Q: The target is the META domain-containing protein from Brachyspira pilosicoli: MNITISIDKDKIYGKSSVNEYWADCKIENDKISISMINTTRKTADVEKRNAEGEYLSILQTAYSFNITDNTLTIYTTFRDEPLIYEEIKY

The starting binder is a nanobody, numbered sequentially along its chain: EVQLVESGGGLVQPGRSLTLSCAASGFLGSFNYVGWYRQAPGKQRELVAAIPQFGALYADSVKGRFTISRDNAKNSIYLQMNSLRPEDTALYYCAAHMNTPGEKTYWGQGTQVTVSS

The two are predicted to dock like this:
């Protein structure tokens, strides 16, 4: 299942596995803060639910981001390894 | 402004248990998440456990042995450490992460845990 994120000026949303998620955010230059994350509550096996929870927990610790070409990189305080997303191309 | 004060560290034998406490001077609900970190001499500070929105996260080295919890009534965060090992020896820090762009982390002074026979 693909993990996705879309960033509007003051909101984020996407898919975390089988569920959709969304939250308010604040963006100042290359800095970001993500508020409480809301999700749908679709049933999934334990492995997918654990991965989903881990992804969303890491995402909640985001503090900065960078967009270069078609790559979005989100830096988090929980891990040194950032979250990396690729934009859909033509 | 928030102050974090850790307590509960000490010298213990391998296999024993300790409970660390972190008292906060400000309302913990105003933080994005809270957690415990540790730093052994000559090593980088590492995350031990955190309480983000979707359940606790643990370092692999402590899963099954350590439990993080939060008591909103006492404005406190706890780390229960069971089956302690010499490699758990470190200075343990409580941390609170703000819900602000460029997020500043508030750190306590730390409490020493030493596991030795």

A: Every structure and effect described here comes from computational prediction rather than measurement.

Q: How would Pro52Ala/Asn99Asp change the binder's engagement with the target?

A: Predicted engagement stays about the same. The replacements remove a rigid proline from CDR2 and put a negative charge in CDR3, but neither design is placed reliably enough to compare contacts. The starting design remains the parent, on which the next variant is built.

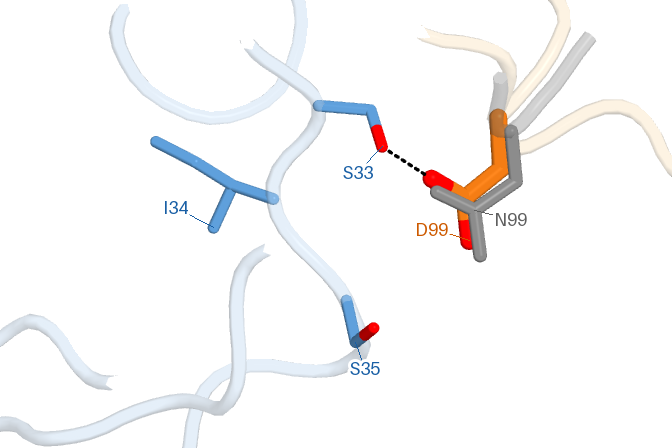
Asn99Asp is shown with the old side chain in gray, the new one in orange, and target Ser33, Ile34 and Ser35 in blue. Throughout, dashed lines are the polar contacts of just the one model drawn; the description keeps to bonds found in a majority of the models.

Q: Evaluate the effect of Gly102Trp on affinity.

A: No discernible effect is predicted. A flexible CDR3 glycine becomes a bulky aromatic residue, yet the binder still has no well-defined position on the target. Gly102 stays.

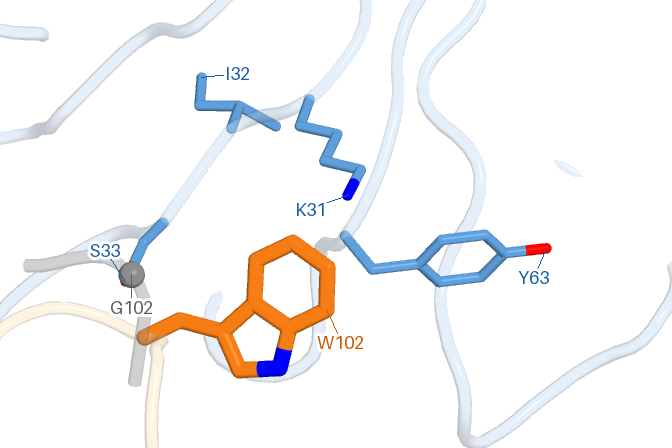
Gly102Trp is shown near target Lys31, Ile32, Ser33 and Tyr63, with the parent laid onto the variant's pose.

Q: What happens to affinity when Asn32Asp is introduced?

A: Predicted affinity falls. This CDR1 replacement keeps the side chain's size but turns an amide, which can donate hydrogen bonds, into a charged carboxylate, which cannot. Both placements are uncertain, so no particular contact explains the decline. Asn32 is retained.

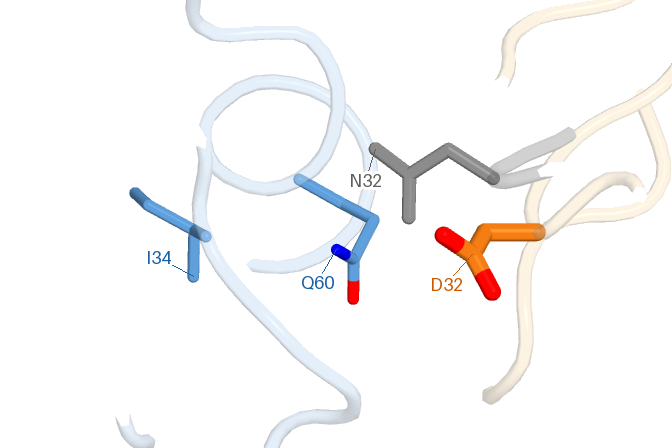
Asn32Asp appears beside target Ile34 and Gln60.

Q: Is complex formation favoured or disfavoured by Gly55Ala/Thr105Val?

A: It is favoured in the prediction, and this variant becomes the parent. The binder now takes up a credible position, with the backbone of Ala55 in CDR2 hydrogen bonding to target Ser57. Val105 in CDR3 makes no lasting contact with the target. Either replacement might steady its loop, but they arrive together, so neither can take the credit.

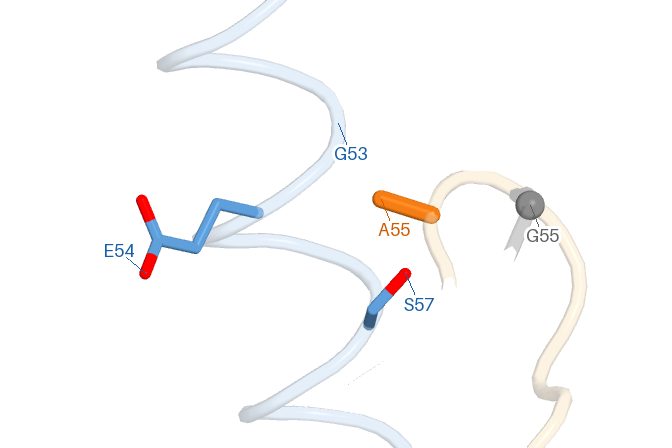
Gly55Ala appears with target Gly53, Glu54 and Ser57.

Q: Should I expect Leu57Tyr to boost binding?

A: No, expect a large decline. In the parent, Leu57 of CDR2 rests against target Ser57 and Ile58 on a helix and Phe78 on a loop. With tyrosine, the binder loses its defined placement. The longer, polar-tipped ring probably fits poorly in a spot suited to a compact hydrophobic side chain. Leu57 stays.

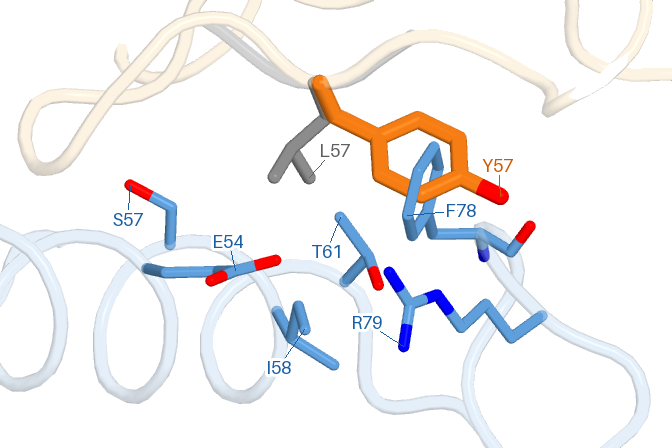
Leu57Tyr is laid onto the parent's pose, among target residues including Ser57, Ile58, Thr61 and Phe78.

Q: Does Phe31Ile improve affinity for the target?

A: Yes, predicted affinity improves. Phe31 in CDR1 only grazes target Met36, and isoleucine has no consistent target contact. The gains appear in CDR3, where Asn99 adds hydrogen bonds to target Lys26 and Ser33, and Pro101 settles against target Glu28. This suggests an indirect effect on how the loops sit. Ile31 is carried forward in the new parent.

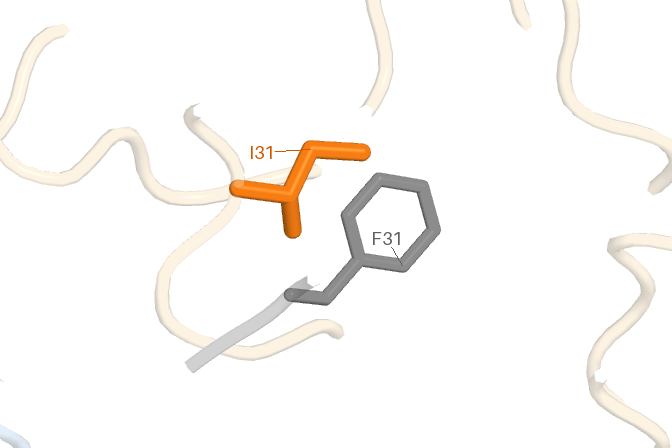
Phe31Ile is shown with no target residue close enough to be drawn.

Q: How would Tyr33Ser change engagement?

A: It greatly weakens predicted engagement. Tyr33 in CDR1 lies against target Thr61 and hydrogen bonds to target Thr77. Serine keeps a hydroxyl but lacks the ring and probably the reach to do both jobs, and the variant has no reliable binding position. The parent is kept.

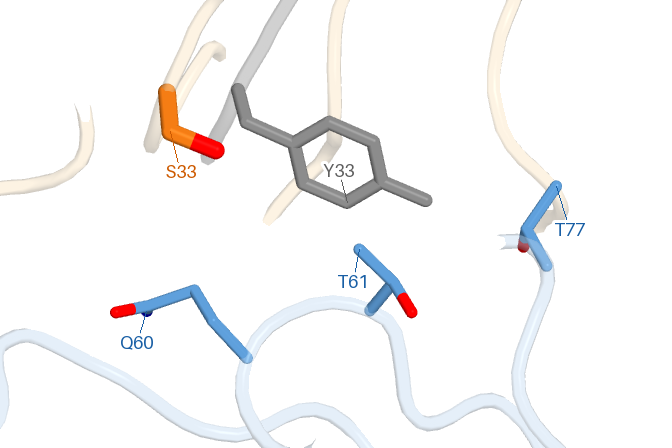
Tyr33Ser appears with target Gln60, Thr61 and Thr77.

Q: Evaluate the effect of Asn32Gly/Pro101Leu on affinity.

A: Computed affinity decreases sharply. Asn32 in CDR1 hydrogen bonds to the backbones of target Ile34 and Gln60 and to the Gln60 side chain, whereas glycine only brushes Gln60. In CDR3, Pro101 lies against target Lys26, Ile27, Glu28 and Lys31. Leucine keeps the lysines but trades the others for target Ile32 and Ser33.

Elsewhere, binder Ala55 gains contact with target Gly53, but binder Pro52 leaves target Gln60, and the backbone hydrogen bonds from binder Asn99 to target Lys26 and from binder Gly102 to target Ile32 disappear. The missing amide, a reshaped CDR3 or both could be responsible. Neither replacement is kept.

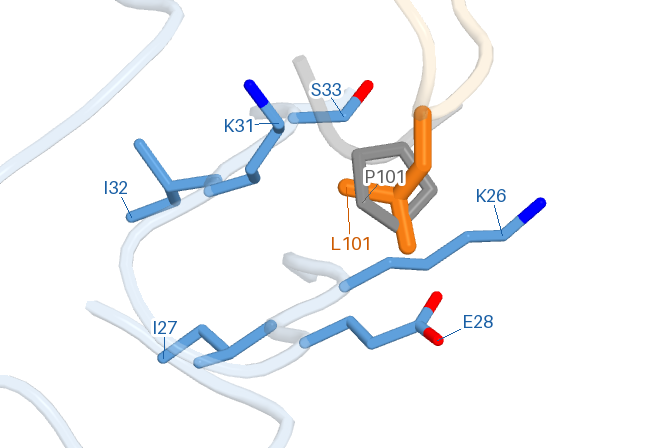
Pro101Leu is shown with target Lys26, Ile27, Glu28, Lys31, Ile32 and Ser33.

Q: What happens to affinity with Ala55Val/His97Tyr?

A: Modelled affinity falls. Val55 in CDR2 keeps the backbone hydrogen bond to target Ser57 and adds packing against target Gly53 and Glu54. In CDR3, Tyr97 presses on target Thr77, which histidine hardly reaches, and Pro101 gains contact with target Ser33. However, binder Gly102 loses its backbone pairing with target Ile32. The extra bulk may shift the binder at that bond's expense, though the two replacements cannot be separated. The parent stands.

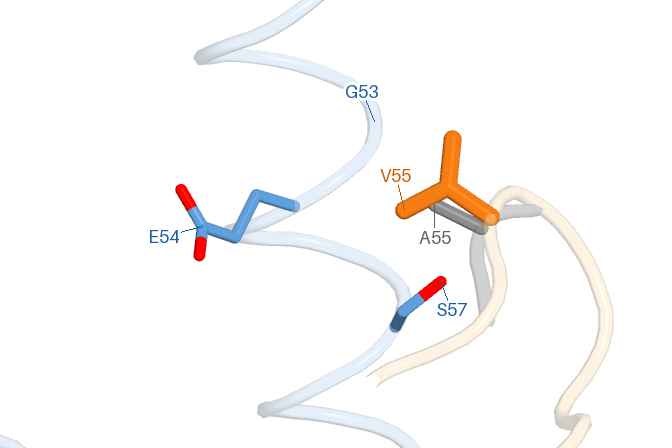
Ala55Val appears beside target Gly53, Glu54 and Ser57.

Q: Is complex formation favoured or disfavoured by Tyr33Asn?

A: It is predicted to be strongly disfavoured. The parent's CDR1 contacts with target Thr61 and Thr77 give way to an uncertain placement. Asparagine can form hydrogen bonds, but as with serine, a short polar group seems unable to stand in for the ring. Tyr33 stays.

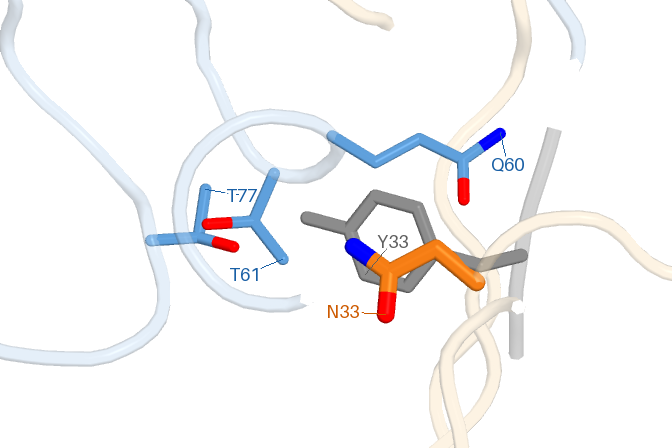
Tyr33Asn is shown near target Gln60, Thr61 and Thr77.

Q: Should I expect Met98Gln to boost binding?

A: No, expect essentially no change. Both side chains at this CDR3 position only skim target Ser33, which may be why the added polarity matters little. Binder Pro101 gains contact with target Ile32, and binder Gly102 gains a backbone hydrogen bond with target Tyr63, without a clear benefit. Met98 is retained.

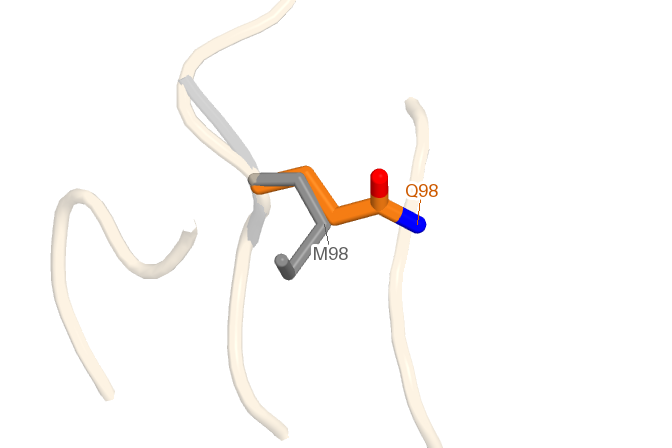
Met98Gln is shown with no target residue near enough to draw.

Q: Tell me whether Ala55Gly improves affinity.

A: No, predicted affinity is steady. Restoring the original CDR2 glycine preserves this position's backbone hydrogen bond to target Ser57, although neighbouring Phe54 loses its own. The alanine methyl therefore looks dispensable in this parent. That does not prove Val105 caused the earlier gain, because binder position 31 has changed since. Ala55 stays.

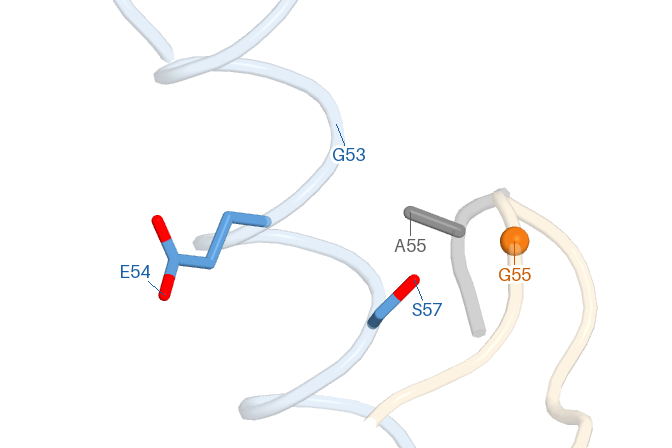
Ala55Gly appears with target Gly53, Glu54 and Ser57.

Q: How would Phe54Ile change engagement?

A: It leaves modelled engagement about unchanged. Phe54 in CDR2 nestles against target Ile37, Thr39, Gly53 and Leu56, and its backbone bonds to target Ser57. Isoleucine merely grazes that serine.

Elsewhere, binder Ala55 and Pro101 gain packing on target Gly53 and Ile32, respectively. Binder Asn99 swaps its side-chain bonds to target Ser33 and Ser35 for a backbone bond to Ser33, and binder Asn32 loses its backbone bond to target Gln60. The gains may offset the losses, but the contacts give no clear explanation. The parent is kept.

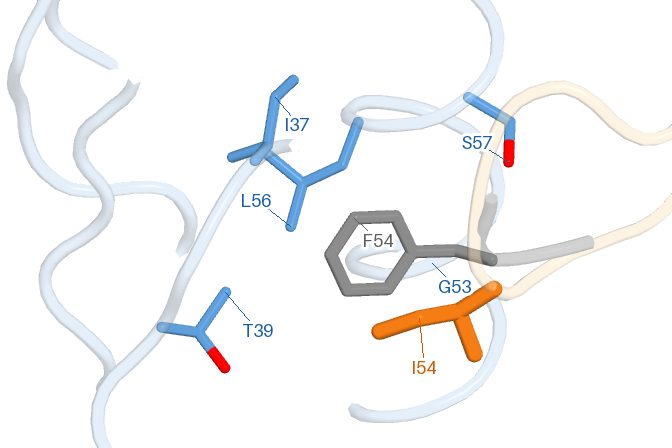
Phe54Ile is shown among target Ile37, Thr39, Gly53, Leu56 and Ser57.

Q: Evaluate the effect of Gly102Thr on affinity.

A: Predicted affinity decreases. Gly102 in CDR3 pairs backbone to backbone with Ile32 on a target strand. Threonine loses that hydrogen bond and makes only glancing contact with target Glu28. Its branched side chain may hinder the close approach or backbone shape that the pairing needs. Gly102 stays.

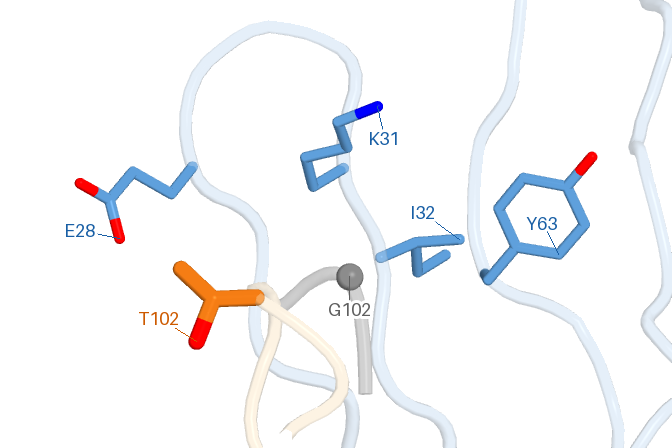
Gly102Thr appears near target Glu28, Lys31, Ile32 and Tyr63.

Q: What happens to affinity when Tyr33Leu is introduced?

A: Computed affinity falls steeply. Leucine offers CDR1 hydrophobic bulk, but has neither a flat ring to lay against target Thr61 nor a hydroxyl for target Thr77, and the binder no longer settles in a clear position. Hydrophobicity alone appears insufficient, and the replacement is dropped.

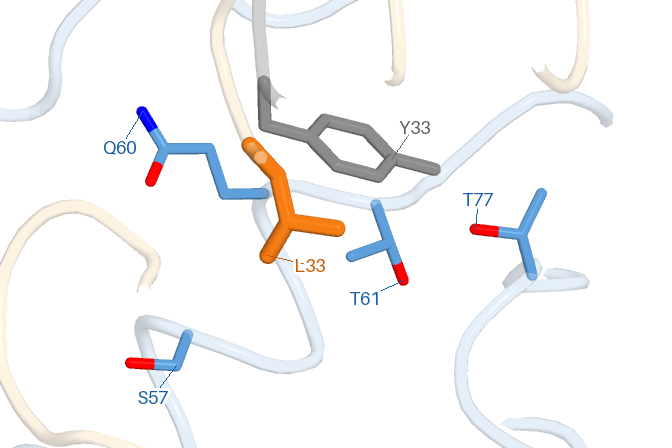
Tyr33Leu is shown with target Ser57, Gln60, Thr61 and Thr77.

Q: Is complex formation favoured or disfavoured by Phe54Leu?

A: Neither, as predicted formation is about the same. Like isoleucine, leucine gives up the ring's packing and only brushes target Ser57. Its CDR2 neighbours adjust: Pro52 gains a backbone bond to target Gln60 and contact with target Thr61, while Gln53 meets target Ser57. Binder Asn32 and Gln53 lose backbone bonds to target Gln60, and binder Asn99 loses its bond to target Ser33. Phe54 stays, but a residue with extensive contacts can evidently be replaceable.

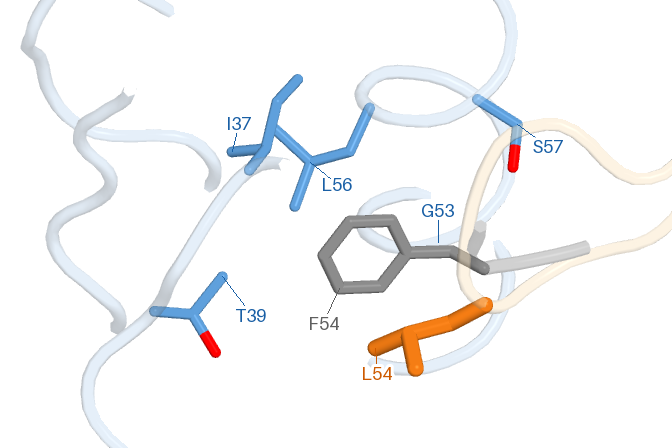
Phe54Leu appears among target Ile37, Thr39, Gly53, Leu56 and Ser57.

Q: Should I expect Tyr33Asn/Tyr58Ile to boost binding?

A: No, expect a large decline. In the parent, Tyr33 of CDR1 holds target Thr61 and Thr77, while Tyr58 of CDR2 scarcely meets target Phe78. The variant cannot be placed with confidence. Tyr33Asn alone already causes a large predicted loss, so this says little about Tyr58Ile except that it offers no rescue. Both tyrosines stay.

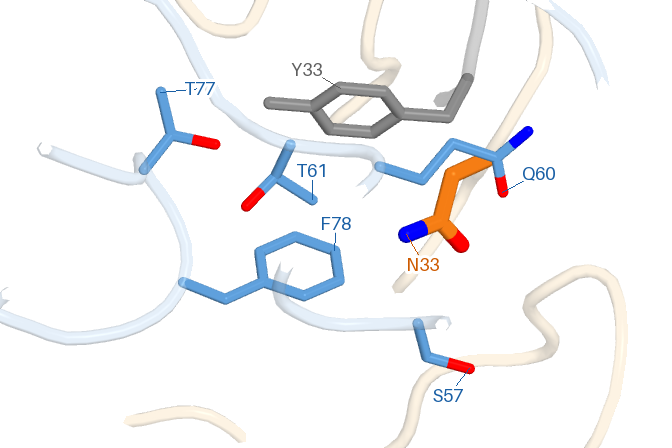
Tyr33Asn is shown with target Ser57, Gln60, Thr61, Thr77 and Phe78.

Q: Does Tyr33Thr improve affinity?

A: No, predicted affinity drops sharply. Threonine brings a hydroxyl and a methyl to this CDR1 site, but both sit close to the backbone, probably too close to reproduce tyrosine's contacts with target Thr61 and Thr77. The binder's placement again becomes uncertain, and the parent is kept.

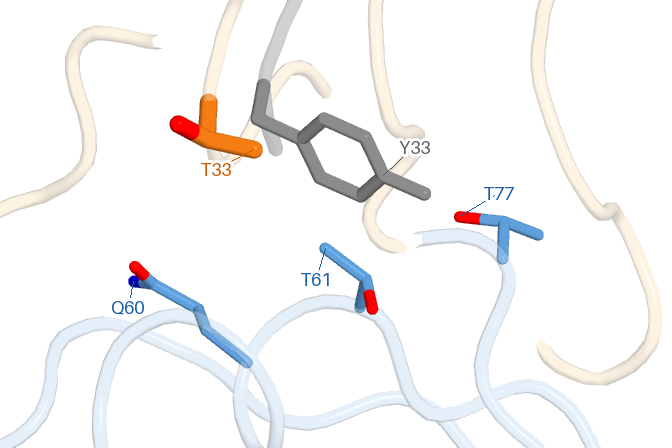
Tyr33Thr appears beside target Gln60, Thr61 and Thr77.

Q: How would Asn99His change engagement?

A: It strengthens predicted engagement. Asn99 in CDR3 hydrogen bonds to target Ser33 and Ser35, and through its backbone to target Lys26. Histidine keeps the bonds to Lys26 and Ser33 and adds packing against target Lys26, Ser33, Ile34 and Ser35. Meanwhile, binder Asn32 takes up a hydrogen bond and close contact with target Ser35. The flat, polar ring plausibly covers more of these strands while still satisfying a serine hydroxyl. This variant becomes the parent.

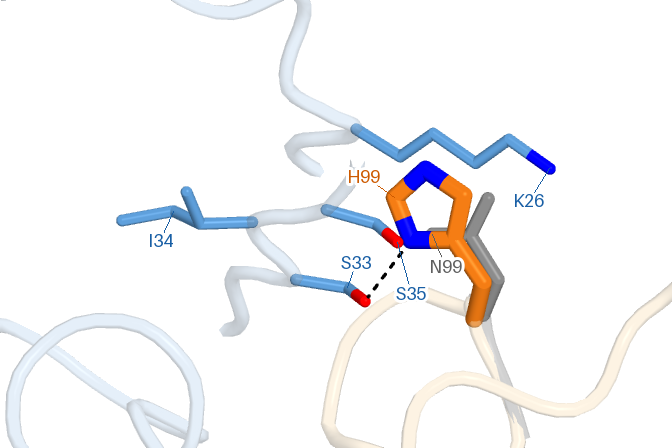
Asn99His is shown with target Lys26, Ser33, Ile34 and Ser35.

Q: Which design comes out best overall?

A: The one carrying Phe31Ile/Gly55Ala/Asn99His/Thr105Val. Its predicted binding is far better than the starting design's, although confidence in the modelled interface is only moderate.

Its sequence is: EVQLVESGGGLVQPGRSLTLSCAASGFLGSINYVGWYRQAPGKQRELVAAIPQFAALYADSVKGRFTISRDNAKNSIYLQMNSLRPEDTALYYCAAHMHTPGEKVYWGQGTQVTVSS

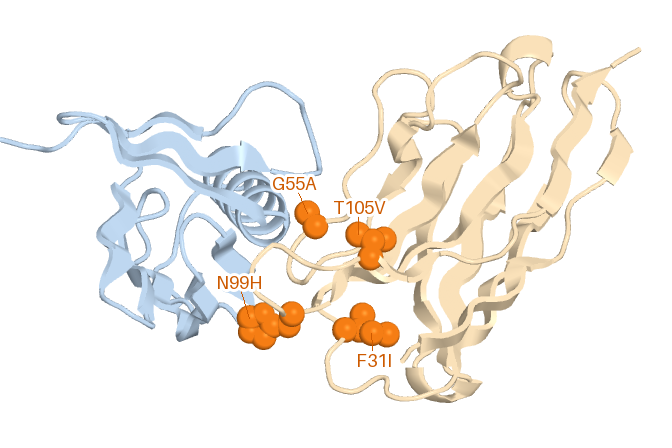
The whole final complex is shown with the target in pale blue, the binder in pale orange and the side chains that differ from the start as orange spheres.

Q: What does this target want from a binder?

A: The predictions favour a binder that spans the target's helix around Ser57 to Thr61 and its strands around Lys26 to Ser35. The clearest preference is for tyrosine at binder position 33, reaching target Thr61 and Thr77. Serine, asparagine, leucine and threonine all fare far worse there, and other aromatics are untested. Binder position 57 favours leucine over tyrosine against target Ile58 and Phe78. Position 32 favours the neutral amide of asparagine, which bridges target Ile34, Ser35 and Gln60, although aspartate is tried only before a clear pose emerges and glycine only in a pair.

Along the strands, the predictions favour a polar ring, histidine, at binder position 99, and glycine at 102 for backbone pairing with target Ile32. Binder Pro101 packs broadly there, but is never replaced alone. Binder position 31 favours isoleucine over phenylalanine, apparently indirectly. There is more freedom at 54, which accepts isoleucine or leucine, at 55, which accepts glycine, and at 98, which accepts glutamine.

The predictions argue against shortening the binder's Tyr33, putting a bulky ring at 57, or adding packing at the cost of CDR3's backbone hydrogen bonds to the target.